The target is ADP-ribosylation factor-like protein 3 (ARL3).

Target sequence: MGLLSILRKLKSAPDQEVRILLLGLDNAGKTTLLKQLASEDISHITPTQGFNIKSVQSQGFKLNVWDIGGQRKIRPYWRNYFENTDVLIYVIDSADRKRFEETGQELAELLDEEKLSGVPVLIFANKQDLLTAAPASEIAEGLNLHTIRDRVWQIQSCSALTSEGVQDGMNWVCKNVNAKKK

Starting minibinder: GPSFESFDPNDPEFRRLLREFYEAFLRGDKERMLRILAQVSPAQAIYIILMSIFLEEDRQRRERQQ

Co-folded model of the target and the binder:
């Protein structure tokens, strides 16, 4: 084992693992990509209603991902994954207006969870390249995001097709994860 | 310093890794995907995963509309 190998191990051992929840109503791409990366698949834990949590863990972070909505009977199983979360990322399809009430209710219930108390929340208003996408300001008003007072939060317009907004969202995440380290 | 730091996504080397990760995902090349995530910071890894998820969801949406 050479000196360079030792230095790489030291350099790659960060202070703490950053724990991130990535949630939202169903998103077909999340399941497909994460099946290939998952270090843990707990779909067999869920009842017949299709509960599906995927975890990706690498040096310095753990990302837990699942679709929410319509699965209230399995909500107690979620609490183990809420524990010690550093940031919640919640993704909204900005063009799927028929589900805004549903996604707003699910988000509000997440923010009431005791294990997520005080956890910074980033809302991605995704798919802003679509003509029918609601602006982020309309989503914030419709979901009453401005009434959130017990944590820092941000809504970020984004589109993977134009590459806009994802960097700004991640900059916000980095700032607020680092601000919690005391 | 802190272990979770911001970065420049327009850095040419990072953009190459992002492209290679998504291409590896499309091929089903898990080993390459994992090697790429091991080469980057935690913030960079999360960005790569988020972008790949969003791009894949958009690709699947376009396929359903055909």
């Amino acid at each position: 084992m050479g000196l360079l190998s030792i230095l790489r191990k030291l350099k790659s051992a960060p202070d703490q693992e950053v724990r991130i929840l990535l949630l939202g109503l169903d998103n077909a791409g999340k399941t497909t990509l994460l099946k290939q990366l998952a270090s843990e698949d707990i779909s067999h834990i869920t009842p017949t209603q299709g509960f599906n949590i995927k975890s990706v863990q690498s040096q310095g972070f753990k990302l837990n991902v699942w679709d929410i909505g319509g699965q209230r009977k399995i909500r107690p199983y979620w609490r183990n994954y809420f524990e010690n979360t550093d940031v919640l990322i919640y993704v909204i399809d900005s063009a799927d207006r028929k589900r805004f009430e549903e996604t707003g209710q699910e988000l509000a219930e997440l923010l009431d969870e005791e294990k997520l108390s005080g956890v910074p929340v980033l809302i991605f208003a995704n798919k802003q390249d679509l003509l029918t996408a609601a602006p982020a300001s309309e989503i914030a008003e419709g979901l009453n995001l401005h009434t959130i007072r017990d944590r820092v939060w941000q809504i970020q317009s984004c589109s993977a097709l134009t590459s806009e907004g994802v960097q700004d969202g991640m900059n916000w995440v980095c700032k607020n994860v680092n601000a919690k380290k005391k | 310093g802190p272990s979770f730091e911001s970065f420049d996504p327009n850095d040419p080397e990072f953009r190459r890794l992002l492209r290679e990760f998504y291409e590896a995902f499309l091929r089903g090349d898990k080993e390459r995907m994992l090697r790429i995530l091991a080469q980057v910071s935690p913030a960079q890894a999360i960005y790569i995963i988020l972008m790949s998820i969003f791009l894949e969801e958009d690709r699947q949406r376009r396929e359903r509309q055909q």

All the structures and binding effects here come from computation, not from measurement.

## Candidate 1: G1F/I46T

In the starting design, our reference, binder G1 grazes target D15, while I46 on the binder's third helix nestles against target I20, F61, L63 and M170. Does G1F/I46T affect binding?

It seems to: predicted binding weakens sharply. F1 reaches target Q16, but T46 loses target F61 and L63. A small polar side chain probably suits this greasy patch poorly, though either mutation could contribute.

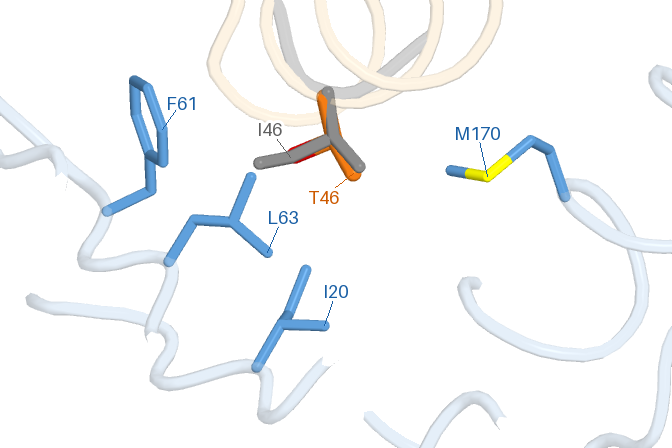
Binder I46T beside target I20, F61, L63 and M170, with the old side chain gray, the new one orange and target residues blue. Dashes in these pictures mark polar contacts in a single prediction; the discussion ignores those that don't recur across predictions.

## Candidate 2: S3P/F4P

In the binder's opening loop, S3 brushes target Q16. Binder F4 lies against target V18, I20, M170, V173, C174 and V177, and its backbone hydrogen-bonds to target N178. Is S3P/F4P favourable or unfavourable?

Strongly unfavourable, by prediction, and no reliable bound structure emerges. Proline stiffens the chain and lacks a backbone NH, so two more may keep the loop from settling onto the target.

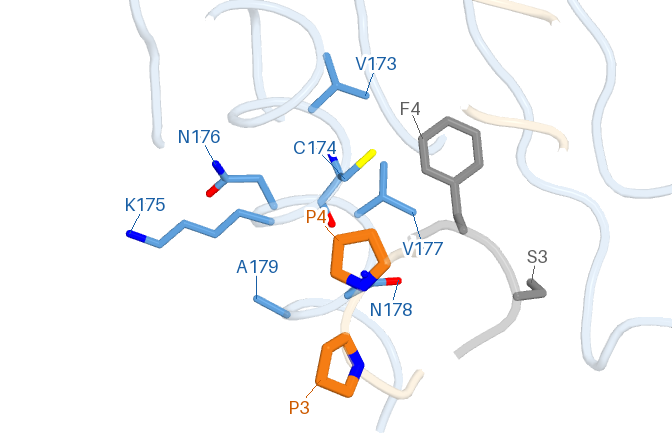
Binder F4P and S3P, overlaid on the reference pose, near target V173, C174, V177 and N178.

## Candidate 3: M33F/L50W

Binder M33, on the second helix, touches target L37. Binder L50, on the third, tucks against target L22, F124 and M170. Would M33F/L50W outcompete the reference?

No, it is predicted to lose badly, and its placement is uncertain. Tryptophan may be too bulky for leucine's niche, although the new ring at binder position 33 could also interfere.

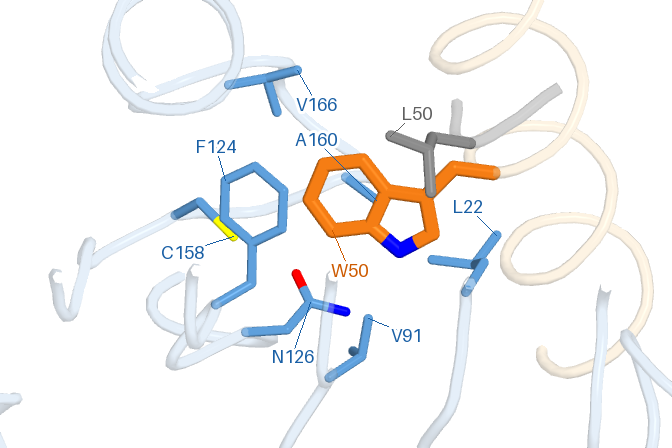
Binder L50W among target residues including L22, V91, F124 and V166.

## Candidate 4: S3P/Q60R

Binder S3 only skims target Q16, and Q60, late in the third helix, rests on target A28. Is S3P/Q60R an improvement?

No, it is predicted to be on par, so the reference stays. P3 meets target V18, while R60 lightly touches target A28, G29 and T32. With proline apparently tolerated at position 3, F4P becomes the likelier culprit in candidate 2.

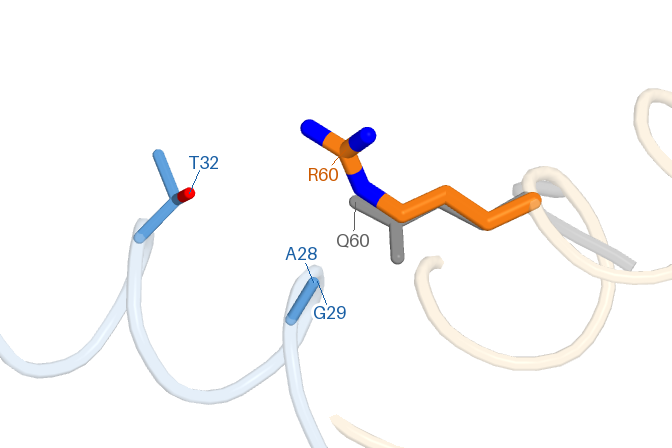
Binder Q60R near target A28, G29 and T32.

## Candidate 5: S6E/P9Q

In the binder's loop, S6 grazes target N171 and C174, and P9 leans on target Q167. Does S6E/P9Q leave binding increased, decreased or unchanged?

Increased, according to the prediction, and this becomes the reference. E6 lies against target N171. Q9 hydrogen-bonds to the backbone of target S163 and, through its own backbone, to target Q167. Binder R15 also gains a hydrogen bond to target S163. These polar links plausibly fasten the loop more securely.

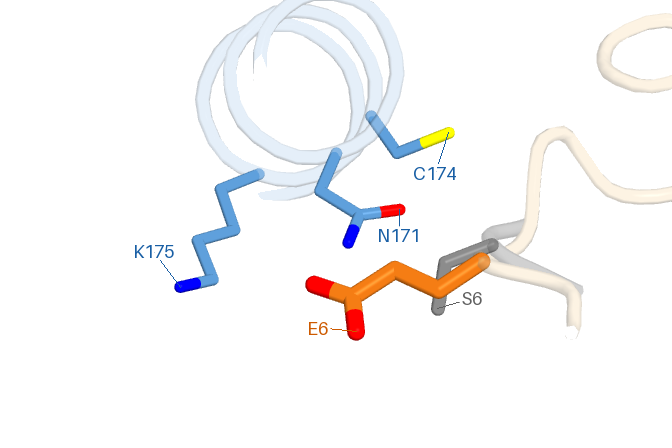
Binder S6E beside target N171, C174 and K175.

## Candidate 6: E5K/L50Q

Binder E5 has only glancing contact with target C174, while binder L50 sits against target L22. Does E5K/L50Q change binding?

It appears to: predicted binding falls steeply, with no dependable pose. Burying glutamine's amide among hydrophobic residues is probably costly, though the charge reversal at position 5 may add to the loss.

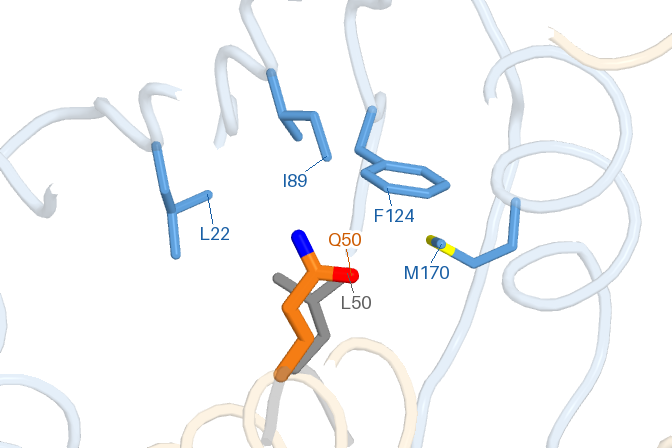
Binder L50Q, overlaid on the reference pose, among target L22, I89, F124 and M170.

## Candidate 7: P2L/F25Y/M51Q/R61H

Binder P2 brushes target G60, and F25 on the first helix covers target T32, L33 and Q36. Binder M51 contacts target A160 and V166, and binder R61 sits near the like-charged target K127. Is P2L/F25Y/M51Q/R61H favourable?

It is predicted to be unfavourable. L2 meets target Q59, Y25 keeps the old ring's partners, and H61 just reaches target K127. Q51 hydrogen-bonds to the backbone of target A160 but gives up methionine's hydrophobic packing. That may be a poor trade, but no mutation is isolated here.

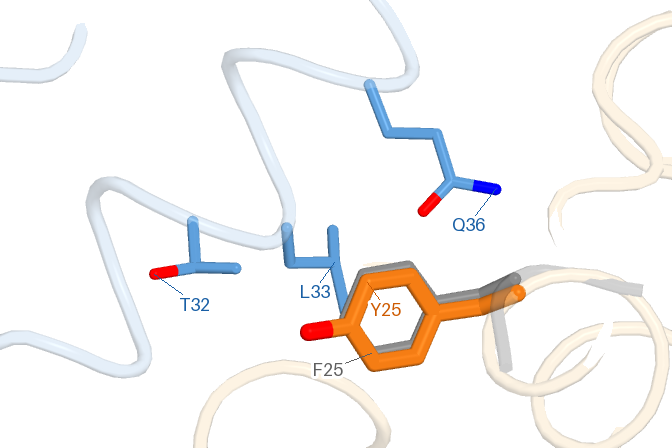
Binder F25Y against target T32, L33 and Q36.

## Candidate 8: F25M/A43I

Binder F25 spans target T32, L33 and Q36, while A43, early in the third helix, hardly reaches target M170 and C174. Would F25M/A43I beat the reference?

No, it would be expected to lose. I43 now presses on target M170 and C174, but M25 keeps only target L33, and binder F4 loses its hydrogen bond to target N178. Losing the broad ring may outweigh the added packing.

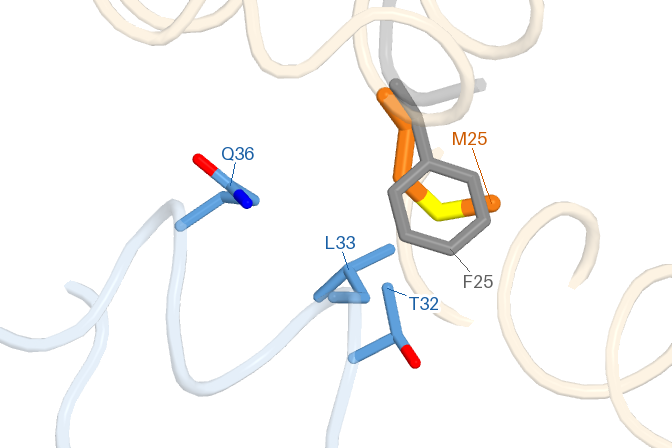
Binder F25M beside target T32, L33 and Q36.

## Candidate 9: S3T/F4L/L55R/D58A

Binder S3 has no lasting contact, whereas F4 fills the patch around target V18, I20 and C174. Binder L55 and D58 touch target A160 and L161, respectively. Does S3T/F4L/L55R/D58A improve on the reference?

Yes, it is a predicted improvement, and all four mutations carry forward. L4 keeps target V18 and C174, and binder P2 now makes the backbone hydrogen bond to target N178. T3, R55 and A58 touch the target only lightly. The contacts do not readily explain the gain.

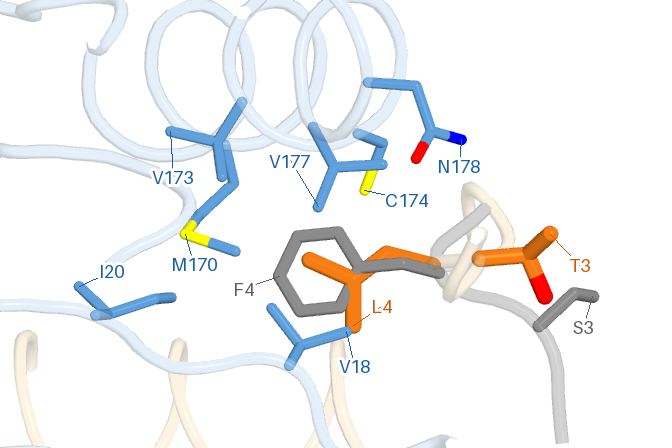
Binder F4L and S3T near target V18, I20, C174, V177 and N178.

## Candidate 10: E6D/F21L/A38D/L50Y

Binder E6 lies along target N171 and C174, F21 touches target L37, and L50 meets target L22. The backbone of binder A38 hydrogen-bonds to target Q59. Does E6D/F21L/A38D/L50Y raise, lower or preserve binding?

It lowers predicted binding greatly, and the binder shifts. D6 retains only target N171, L21 and D38 lose steady contact, and Y50 moves onto target F124, V166 and M170. Tyrosine may overfill the site and displace the helix, though the other losses could matter too.

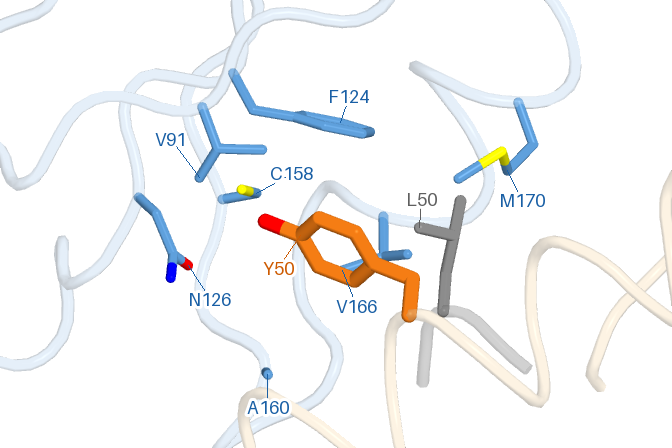
Binder L50Y among target residues including V91, F124, V166 and M170.

## Candidate 11: K30I/A38S

On the binder's second helix, K30 rests on target Q36 and hydrogen-bonds to target S39, while A38 has its backbone bond to target Q59. Does K30I/A38S make a difference?

It seems to: modelled binding is much weaker. I30 still touches target Q36, but both hydrogen bonds disappear. Isoleucine cannot replace lysine's polar tip, which may account for part of the drop.

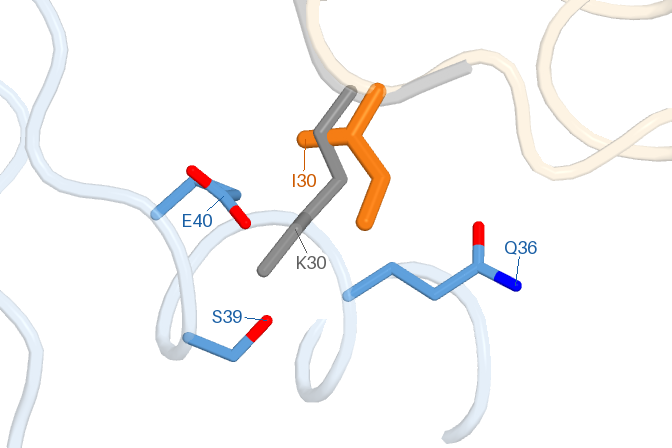
Binder K30I near target Q36, S39 and E40.

## Candidate 12: A43I/F54L

Binder A43 grazes target M170 and C174, and binder F54 reaches target V91, N126, A160 and V166. Is A43I/F54L favourable or unfavourable?

Favourable, by prediction, making it the new reference. I43 fits against target M170, V173 and C174, L54 keeps only target A160, and binder Q9 gains hydrogen bonds to the target backbone. Isoleucine plausibly fills space that alanine leaves empty. Yet A43I also appears in the weaker candidate 8, so its partner mutation or the surrounding sequence matters.

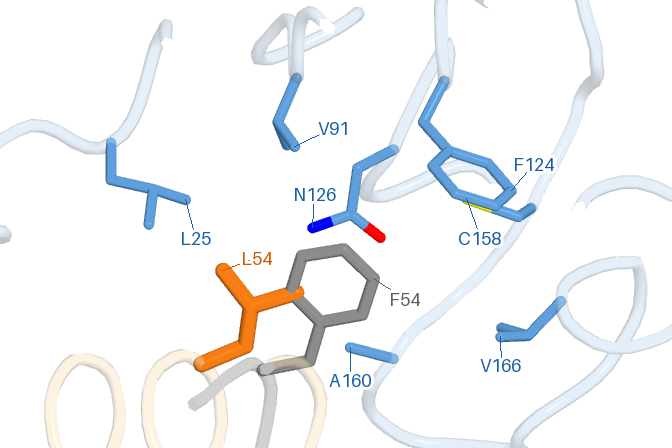
Binder F54L among target residues including V91, N126, A160 and V166.

## Candidate 13: E6S/Q9V

Binder E6 contacts target N171 and C174, and binder Q9 hydrogen-bonds with target S163 and Q167. Would E6S/Q9V outcompete the reference?

No, the prediction has it losing. S6 only skims the old partners, and V9 touches target Q167 without hydrogen bonding. This mirrors candidate 5 and suggests that the loop benefits from longer polar side chains.

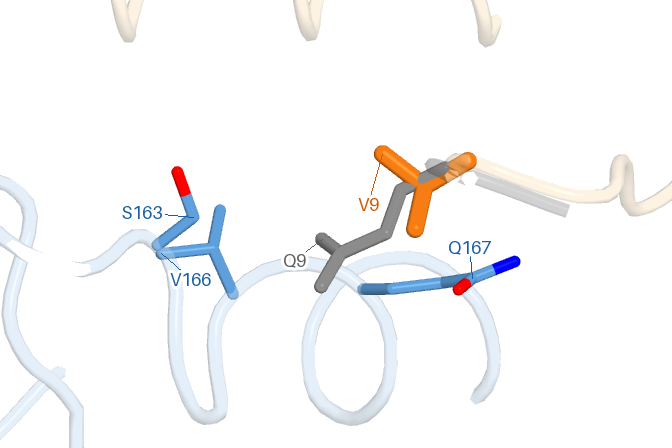
Binder Q9V beside target S163, V166 and Q167.

## Candidate 14: N10Y/Y47V

Binder N10 brushes target Q167, while Y47 on the third helix lies across target V166 and M170. Is N10Y/Y47V an improvement?

No, it is a large predicted step backward, without a trustworthy pose. Valine is probably too short to stand in for tyrosine and is less comfortable in a helix, though N10Y may share the blame.

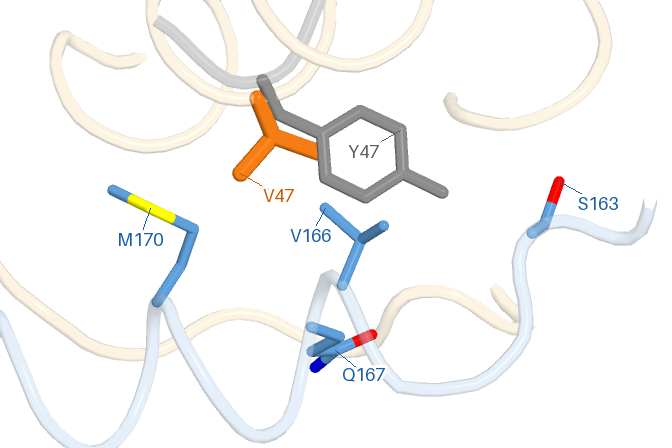
Binder Y47V near target S163, V166, Q167 and M170.

## Candidate 15: E6V/E57I

Binder E6 meets target N171 and C174, and binder E57 lies against the similarly negative target D26. With E6V/E57I, does binding increase, decrease or hold?

It decreases heavily in the prediction, and the binder finds no convincing placement. Removing a like-charge pairing might sound helpful, but branched hydrophobic residues may suit these partly polar surroundings poorly.

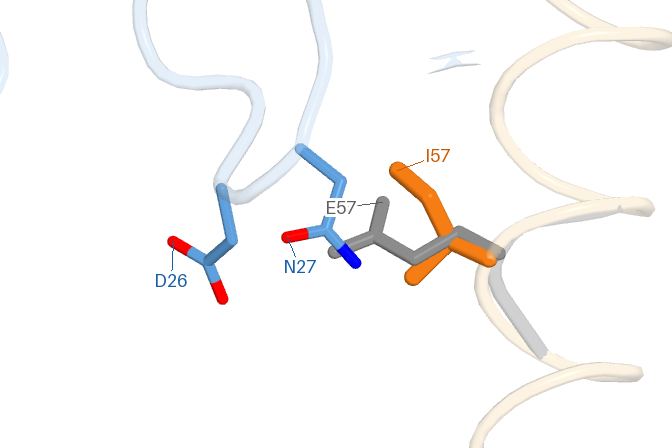
Binder E57I, overlaid on the reference pose, beside target D26 and N27.

## Candidate 16: Q39M/Y47F

Binder Q39 makes no consistent contact, and binder Y47 covers target V166 and M170. Does Q39M/Y47F affect binding?

It seems to: predicted binding drops sharply. M39 still has no steady partner, F47 trades target M170 for Q167, and binder Q9 loses its hydrogen bonds to the target backbone. Tyrosine's hydroxyl may help organize this region, although Q39M is not ruled out.

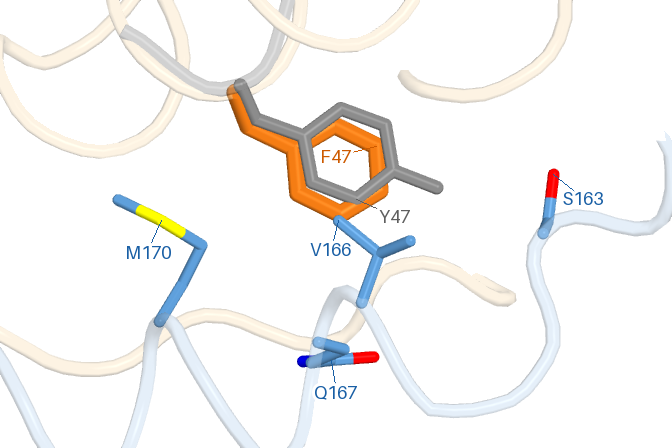
Binder Y47F near target S163, V166, Q167 and M170.

## What the target wants

The best design is candidate 12, which combines S3T/F4L/S6E/P9Q/A43I/F54L/L55R/D58A. It is predicted to bind far better than the start, with a confidently modelled interface.

Final sequence: GPTLEEFDQNDPEFRRLLREFYEAFLRGDKERMLRILAQVSPIQAIYIILMSILREEARQRRERQQ

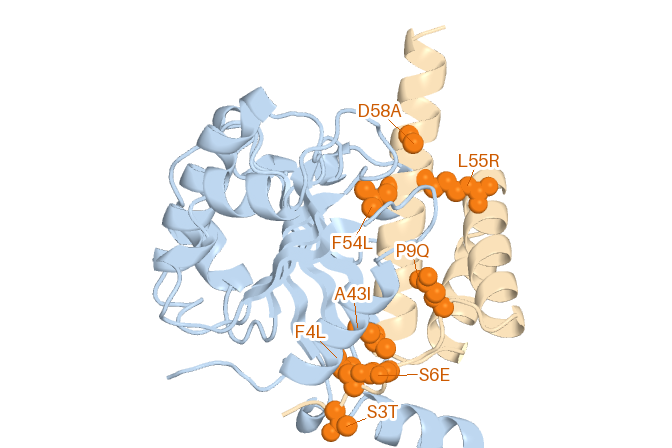
The final complex, with the target pale blue, the binder pale orange and the mutated side chains as orange spheres.

Because the mutations come in groups, lessons about single positions are inferences. The predictions favor a hydrophobic face on the binder's third helix: I43 against target M170, V173 and C174, I46 and I49 against target F61, and M51 against target V166. Binder position 50 seems to need leucine's size and greasiness beside target L22 and F124, and position 47 prefers tyrosine to valine or phenylalanine. Leucine suffices at binder positions 4 and 54.

Around that core, the predictions favor binder F21 and F25 against the target helix spanning T32 to L37, along with K30 and A38 on the binder's second helix. In the binder's loop they favor the long polar residues E6 and Q9, with Q9 hydrogen-bonding to target S163 and Q167.

They argue against proline at binder position 4, polar replacements at 46, 50 or 51, large rings at 50, and hydrophobic replacements at 6, 9, 30 or 57.